Student: Which surface of the target does this binder cover? The target is the lipopolysaccharide transport periplasmic protein LptA from an unclassified Sulfurimonas, and the binder is a 63-residue minibinder.

Target: MKSALALILATAVAGSLYAAEQLRIVADAFTANEKKGRSVFEGHVHIKMGSDELNASRVEVYTAADRTPTKYIASGDASFFLKADNGSTYSGRAQKVIYLPLKEQYSFYGDVHLMQHDEHKQIDGEEVVVNIQEGTAAAKGAERQPVIMIFNLPEEKKK

Starting binder: MTKIIIRVTKDGKVEAEGISEEDKRRAAEQLTKYNMFALINAVALLLEGYELKNLEVIVTLEN

In silico complex, binder last:
């Protein structure tokens, strides 16, 4: 498959290509533990693909035994612009973001400031869980009663 | 800075210089979508077994 690289470069020069479809990952380090199914991008992590962007001190990927991704964790003052599979977009910051792809669920933890662009809604709290399949979002600790939030989460009730 | 270039074609092939054919095939098998998170996983699978510092990974979707 020689020349495939050269052909690709020539096509890119023609300007017809997928210029919008490039993922870039920058990090200070990468390590993996294959037996635990855990891979880690560590230190000043910057990830961008088109409008999707994720910045954090650390990004972890977890996989099941068959290498199916089961969890992504961005931690250390994470900032983001995320387009979910249903087309909804979320941006903001949190101390930690967890994405569970099999549930299509985003969880945001710690000093959460979240903008849901489709509904022009700002969500602030200590824990925000967004379920993409159900189109629901739930927030905790946005109020003055964080202990109650562990068991009686205030739900987003606006439409 | 370690720069890693990965090319992914629309027929689902993964090309990366210096990476074994088995590792490329395994990563390609997990690409059912071509969104940011799916590609992060593909990169992690391709880099598994390496300890890298000061890296930049560029994945280009081609075809």

Tutor: The binder's third strand pairs with the target's strand from Glu21 to Ala27, while its second helix covers a largely hydrophobic face that includes target Phe41, Ile47, Met49 and Tyr72. Every structure here, and every gain, loss or tie, is computed rather than measured. Each trial changes the working design, meaning the best binder so far.

Student: Binder Gln30 hydrogen-bonds to the backbone of target Asp66 and Thr68 and rests against Arg67. What does Gln30 to Tyr do?

Tutor: It greatly impairs predicted binding. Tyrosine bonds to the target's Arg67 backbone instead and meets Pro69. The ring probably fits this loop less well than a slender amide.

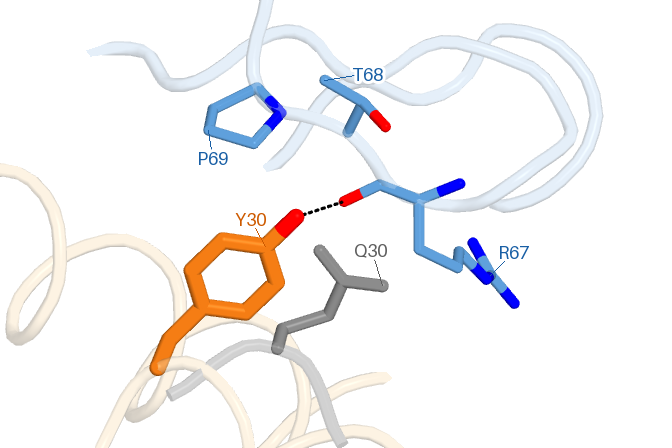
Gln30 to Tyr near target Arg67, Thr68 and Pro69, with the old binder overlaid on the new pose, the old side chain gray, the new one orange and target residues blue. Each close-up shows one of several predicted models, with close polar atoms joined by dashes; the text goes by what most predictions agree on, which may be fewer bonds.

Student: Binder Asn41 touches target Val61, Pro69 and Tyr72. Does Asn41 to Pro help or hurt?

Tutor: It hurts the prediction badly. Proline keeps those neighbors, but it lacks a backbone NH and may distort the second helix.

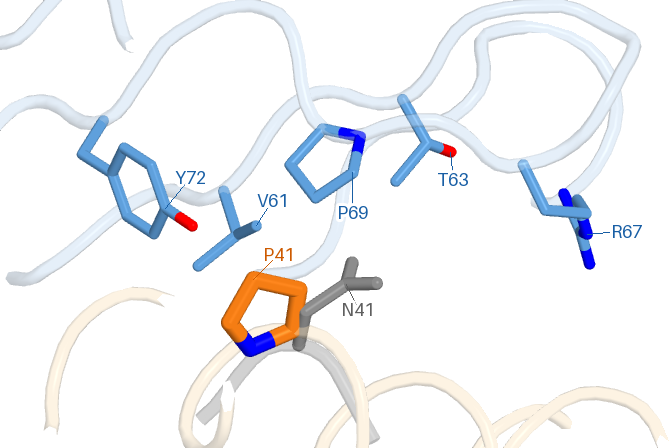
Asn41 to Pro beside target Val61, Pro69 and Tyr72.

Student: Binder Leu45 lies against target Arg67, and binder Glu62 has no steady partner. Should I expect Leu45 to Phe with Glu62 to Phe to boost binding?

Tutor: No, expect a steep decline. The binder can no longer be placed reliably, and neither change can be blamed separately.

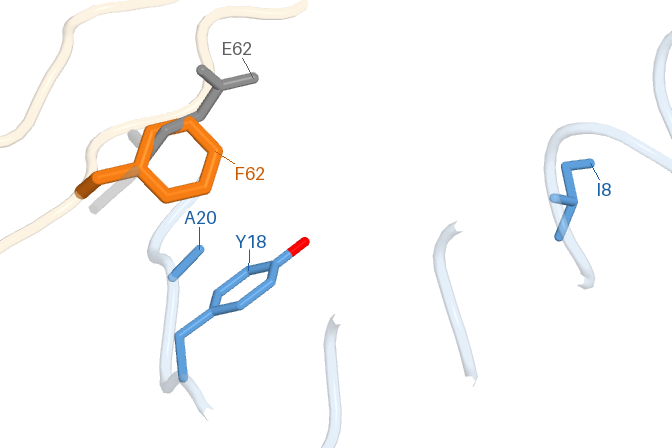
Glu62 to Phe with target Ile8, Tyr18 and Ala20.

Student: Take binder Gln30, on the target's Arg67 loop, and binder Asn41, against target Val61, Pro69 and Tyr72. How would Gln30 to Tyr with Asn41 to Gly alter engagement?

Tutor: Modelled engagement weakens sharply. Tyrosine meets target Pro69 and hydrogen-bonds to Tyr72, while glycine hardly reaches its neighbors. The tyrosine was already costly alone, so glycine's share is unclear.

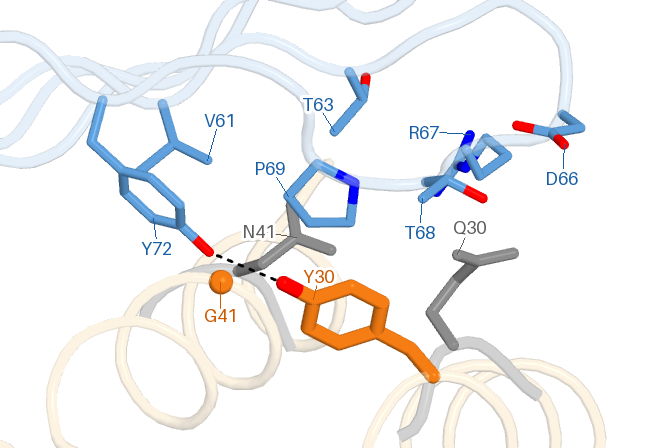
Gln30 to Tyr and Asn41 to Gly near target Val61, Arg67, Pro69 and Tyr72.

Student: Binder Met36 nestles against target Ile47, Met49 and Asp52. Tell me if Met36 to Glu compromises binding.

Tutor: Yes, severely, in the prediction, and no dependable pose emerges. Putting a charge into this mostly oily site is probably expensive.

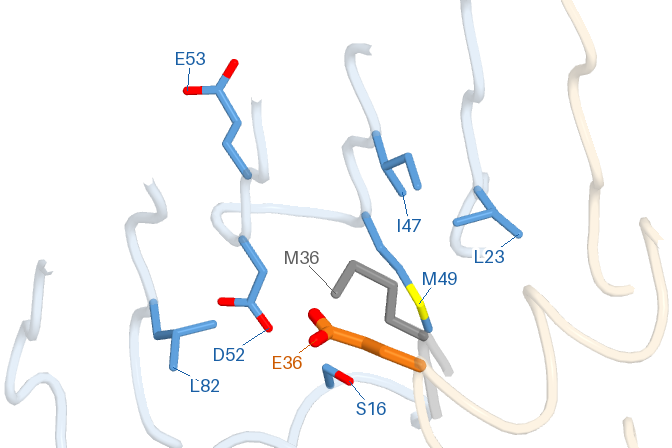
Met36 to Glu among target Leu23, Ile47, Met49 and Asp52.

Student: Binder Leu61 touches target Glu21 and pairs with its backbone. Describe the effect of Leu61 to Ile on predicted affinity.

Tutor: Predicted affinity rises, and this becomes the working design. The contacts are the same, so they don't explain it, though isoleucine's β-branched side chain generally suits strands.

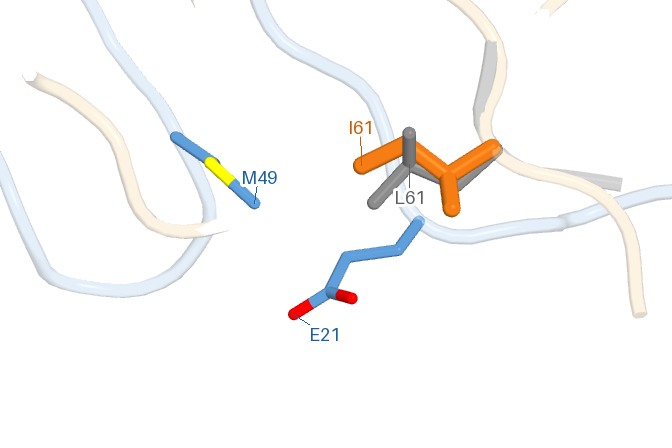
Leu61 to Ile beside target Glu21 and Met49.

Student: Binder Arg26 sits near the like-charged target Arg67, and binder Leu52 pairs with the backbone of target Phe30. Explain what Arg26 to Val with Leu52 to Asn does.

Tutor: It heavily impairs predicted binding, leaving the pose uncertain. Removing a possible repulsion evidently isn't enough, and either change could be responsible.

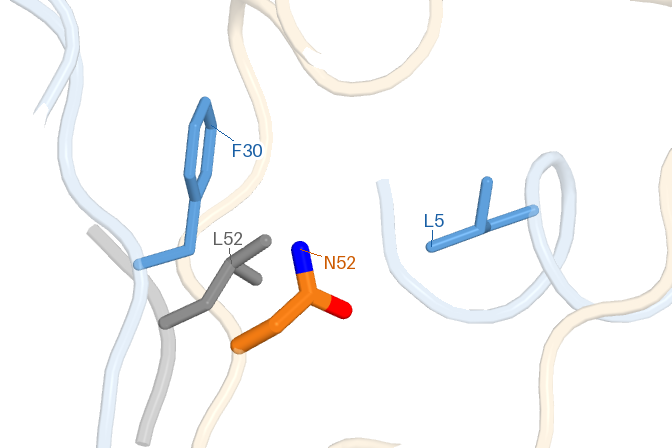
Leu52 to Asn with target Leu5 and Phe30.

Student: Binder Ile58 leans on target Arg24. Does Ile58 to Leu help or hurt?

Tutor: Neither: the prediction is about the same, so isoleucine stays. Leucine leans on target Gln22 instead, apparently an even trade.

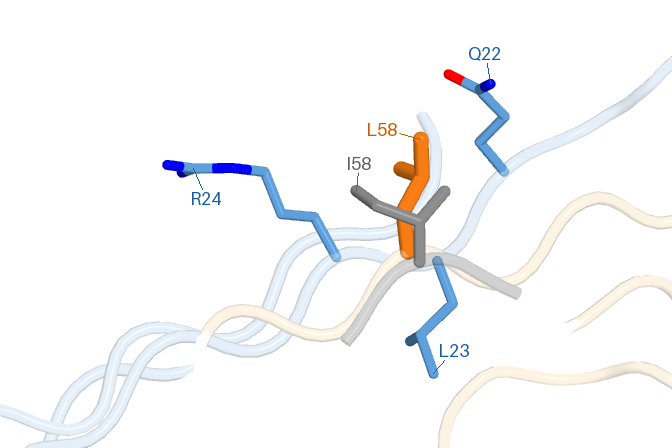
Ile58 to Leu opposite target Gln22, Leu23 and Arg24.

Student: Binder Glu56 forms a salt bridge with target Arg24 and touches Val26. Should I expect a boost from Glu56 to Phe?

Tutor: No, expect a large drop. Phenylalanine still meets target Val26 but cannot form the salt bridge, whose loss is the likely cause.

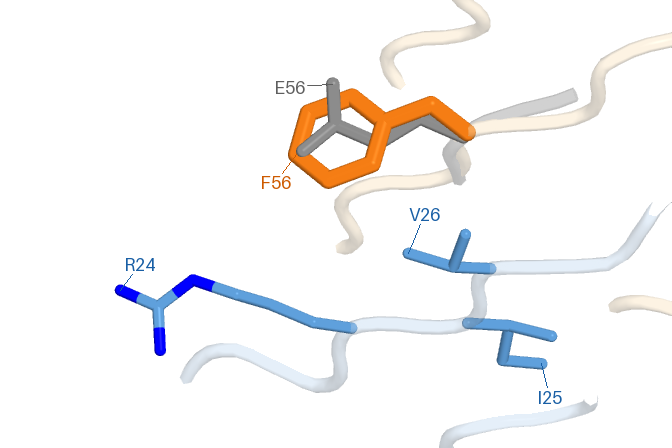
Glu56 to Phe opposite target Arg24, Ile25 and Val26.

Student: Binder Leu39 contacts target Leu23 and Met49. How would Leu39 to Arg affect engagement?

Tutor: It weakens modelled engagement. Arginine keeps target Met49 and gains a salt bridge with Glu21, but gives up Leu23. The new charge pair seems not to repay the lost hydrophobic packing.

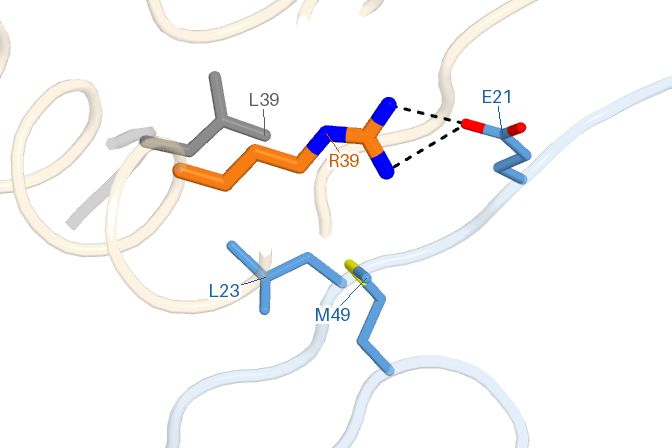
Leu39 to Arg near target Glu21, Leu23 and Met49.

Student: Binder Leu52 holds target Phe30 through a backbone hydrogen bond. Tell me if Leu52 to Tyr compromises binding.

Tutor: It doesn't; predicted binding strengthens, and the tyrosine joins the working design. The backbone bond remains, and the new ring lies against target Phe30. That aromatic contact plausibly outweighs the packing lost by binder Leu55.

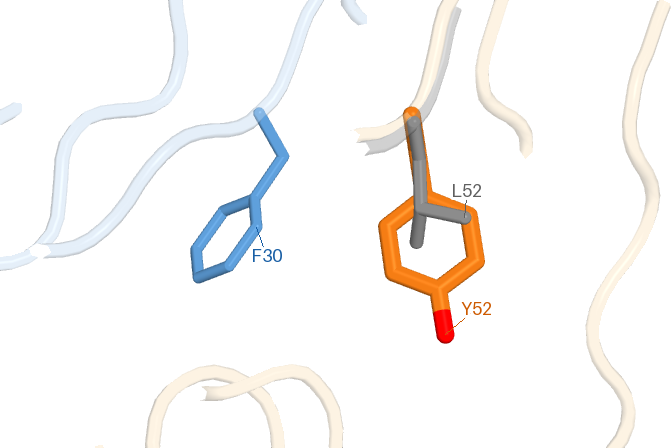
Leu52 to Tyr beside target Phe30.

Student: Binder Met36 sits by target Ile47, Met49 and the acidic Asp52. What happens to predicted affinity with Met36 to Arg?

Tutor: It falls a long way, and the binder has no trustworthy placement. With both charges faring poorly, this site appears to want a nonpolar side chain.

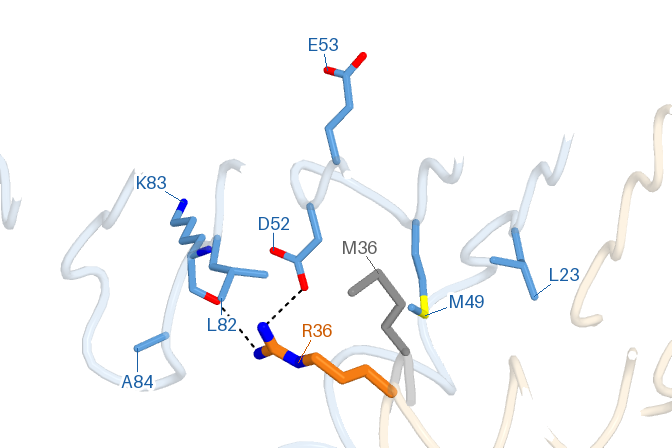
Met36 to Arg near target Leu23, Met49, Asp52 and Glu53.

Student: Binder Asn54 pairs with the backbone of target Asp28, and binder Glu56 bridges to target Arg24. What does Asn54 to His with Glu56 to Gly do?

Tutor: It strongly impairs predicted binding. Histidine keeps the backbone bond, while glycine only grazes target Ile25 and Val26. The missing salt bridge is a suspect, though histidine may contribute.

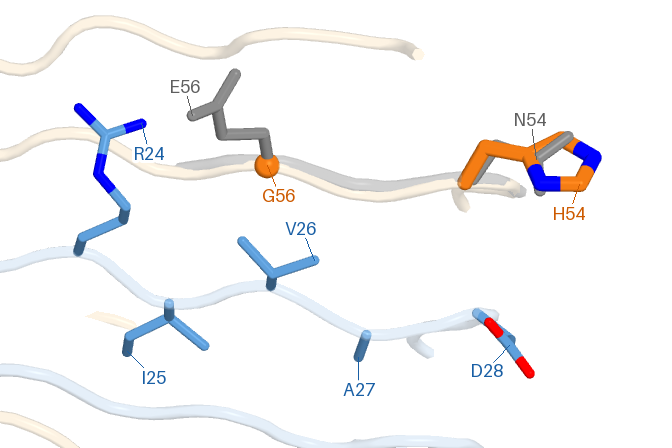
Asn54 to His and Glu56 to Gly along target Arg24 to Asp28.

Student: Binder Phe37 sits among target Tyr72, Leu82, Tyr99 and Tyr106. Binder Glu48 forms a salt bridge with target Arg67 and lies near Glu34. Does Phe37 to Leu with Glu48 to Gln help or hurt?

Tutor: It is predicted to hurt a great deal. Leucine keeps target Tyr72 and Tyr99 but misses Leu82 and Tyr106. Glutamine still touches target Glu34 but loses the bridge. Either loss could matter.

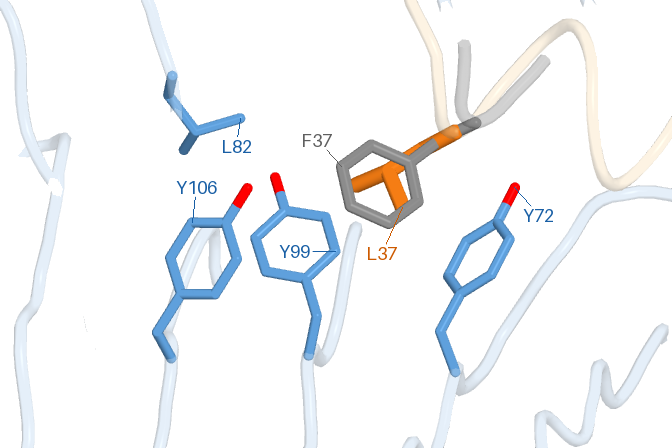
Phe37 to Leu among target Tyr72, Leu82, Tyr99 and Tyr106.

Student: Binder Ile5 has no lasting target contact, and binder Tyr50 just brushes target Phe30. Should I expect Ile5 to Asp with Tyr50 to Lys to boost binding?

Tutor: Yes, a boost is predicted, and both enter the working design. Aspartate has no steady partner, and lysine only skims target Phe30, Thr31 and Ala32. Binder Gly49 gains a backbone hydrogen bond to target Glu34, so the loop may settle better, but neither change can be credited alone.

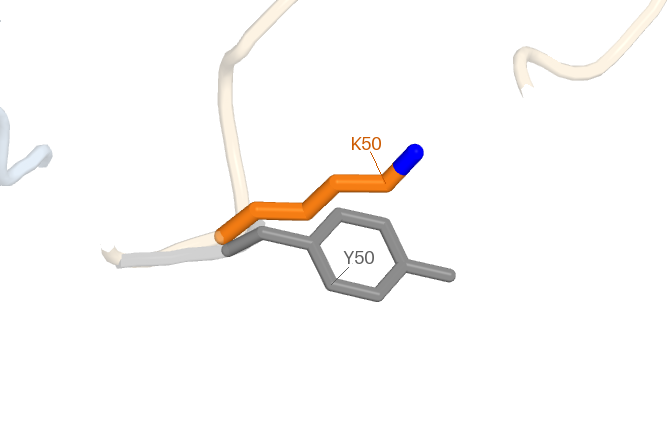
Tyr50 to Lys, with no target residue near enough to draw.

Student: Binder Leu55 touches target Phe41 and pairs with Ala27, while binder Glu56 meets target Arg24 and Val26. How would Leu55 to Ala with Glu56 to Ser alter engagement?

Tutor: Computed engagement becomes far weaker. Alanine keeps the backbone pairing but loses target Phe41, and serine cannot sustain the salt bridge. Backbone pairing probably needs side-chain support, though the two effects can't be separated.

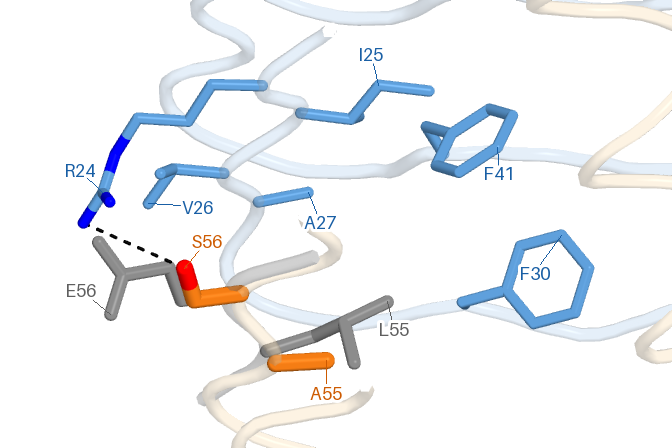
Leu55 to Ala and Glu56 to Ser near target Arg24, Val26, Ala27 and Phe41.

Student: Binder Asn35 makes only glancing contact with target Met49. Does Asn35 to Phe compromise binding?

Tutor: Yes, predicted binding suffers greatly, and no convincing pose remains. The contacts don't explain it; perhaps the asparagine shapes the turn into the second helix.

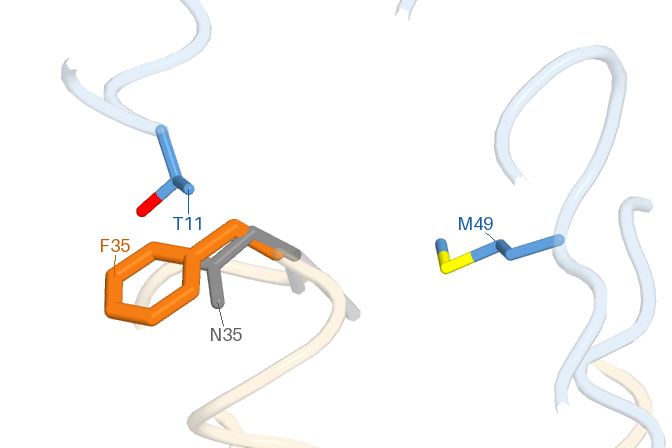
Asn35 to Phe with target Thr11 and Met49.

Student: Which design comes out best overall?

Tutor: The one carrying Leu61 to Ile, Leu52 to Tyr, Ile5 to Asp and Tyr50 to Lys. It is predicted to be far better than the start, with a confidently modelled interface.

Final binder: MTKIDIRVTKDGKVEAEGISEEDKRRAAEQLTKYNMFALINAVALLLEGKEYKNLEVIVTIEN

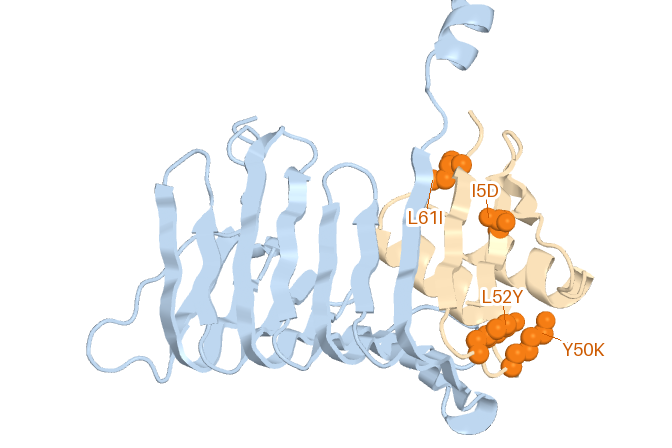
The final complex, with the target pale blue, the binder pale orange and side chains that differ from the start as orange spheres.

Student: So what does this target want from a binder?

Tutor: The predictions favor a strand paired along the target's edge, with binder Ile61 opposite target Glu21, acidic Glu56 facing target Arg24, and Tyr52 against target Phe30. Binder position 58 accepts isoleucine or leucine.

On the binder's second helix, they favor nonpolar Met36 and Leu39 against target Leu23 and Met49. Binder Gln30 suits the target's Arg67 loop. Binder Phe37 in the tyrosine cluster, Glu48 by target Arg67 and Leu55 on target Phe41 also look worth keeping, although each was changed only in a pair.

They disfavor charges at binder positions 36 and 39, proline at 41, bulky rings at 30 and 35, and giving up the acid at 56.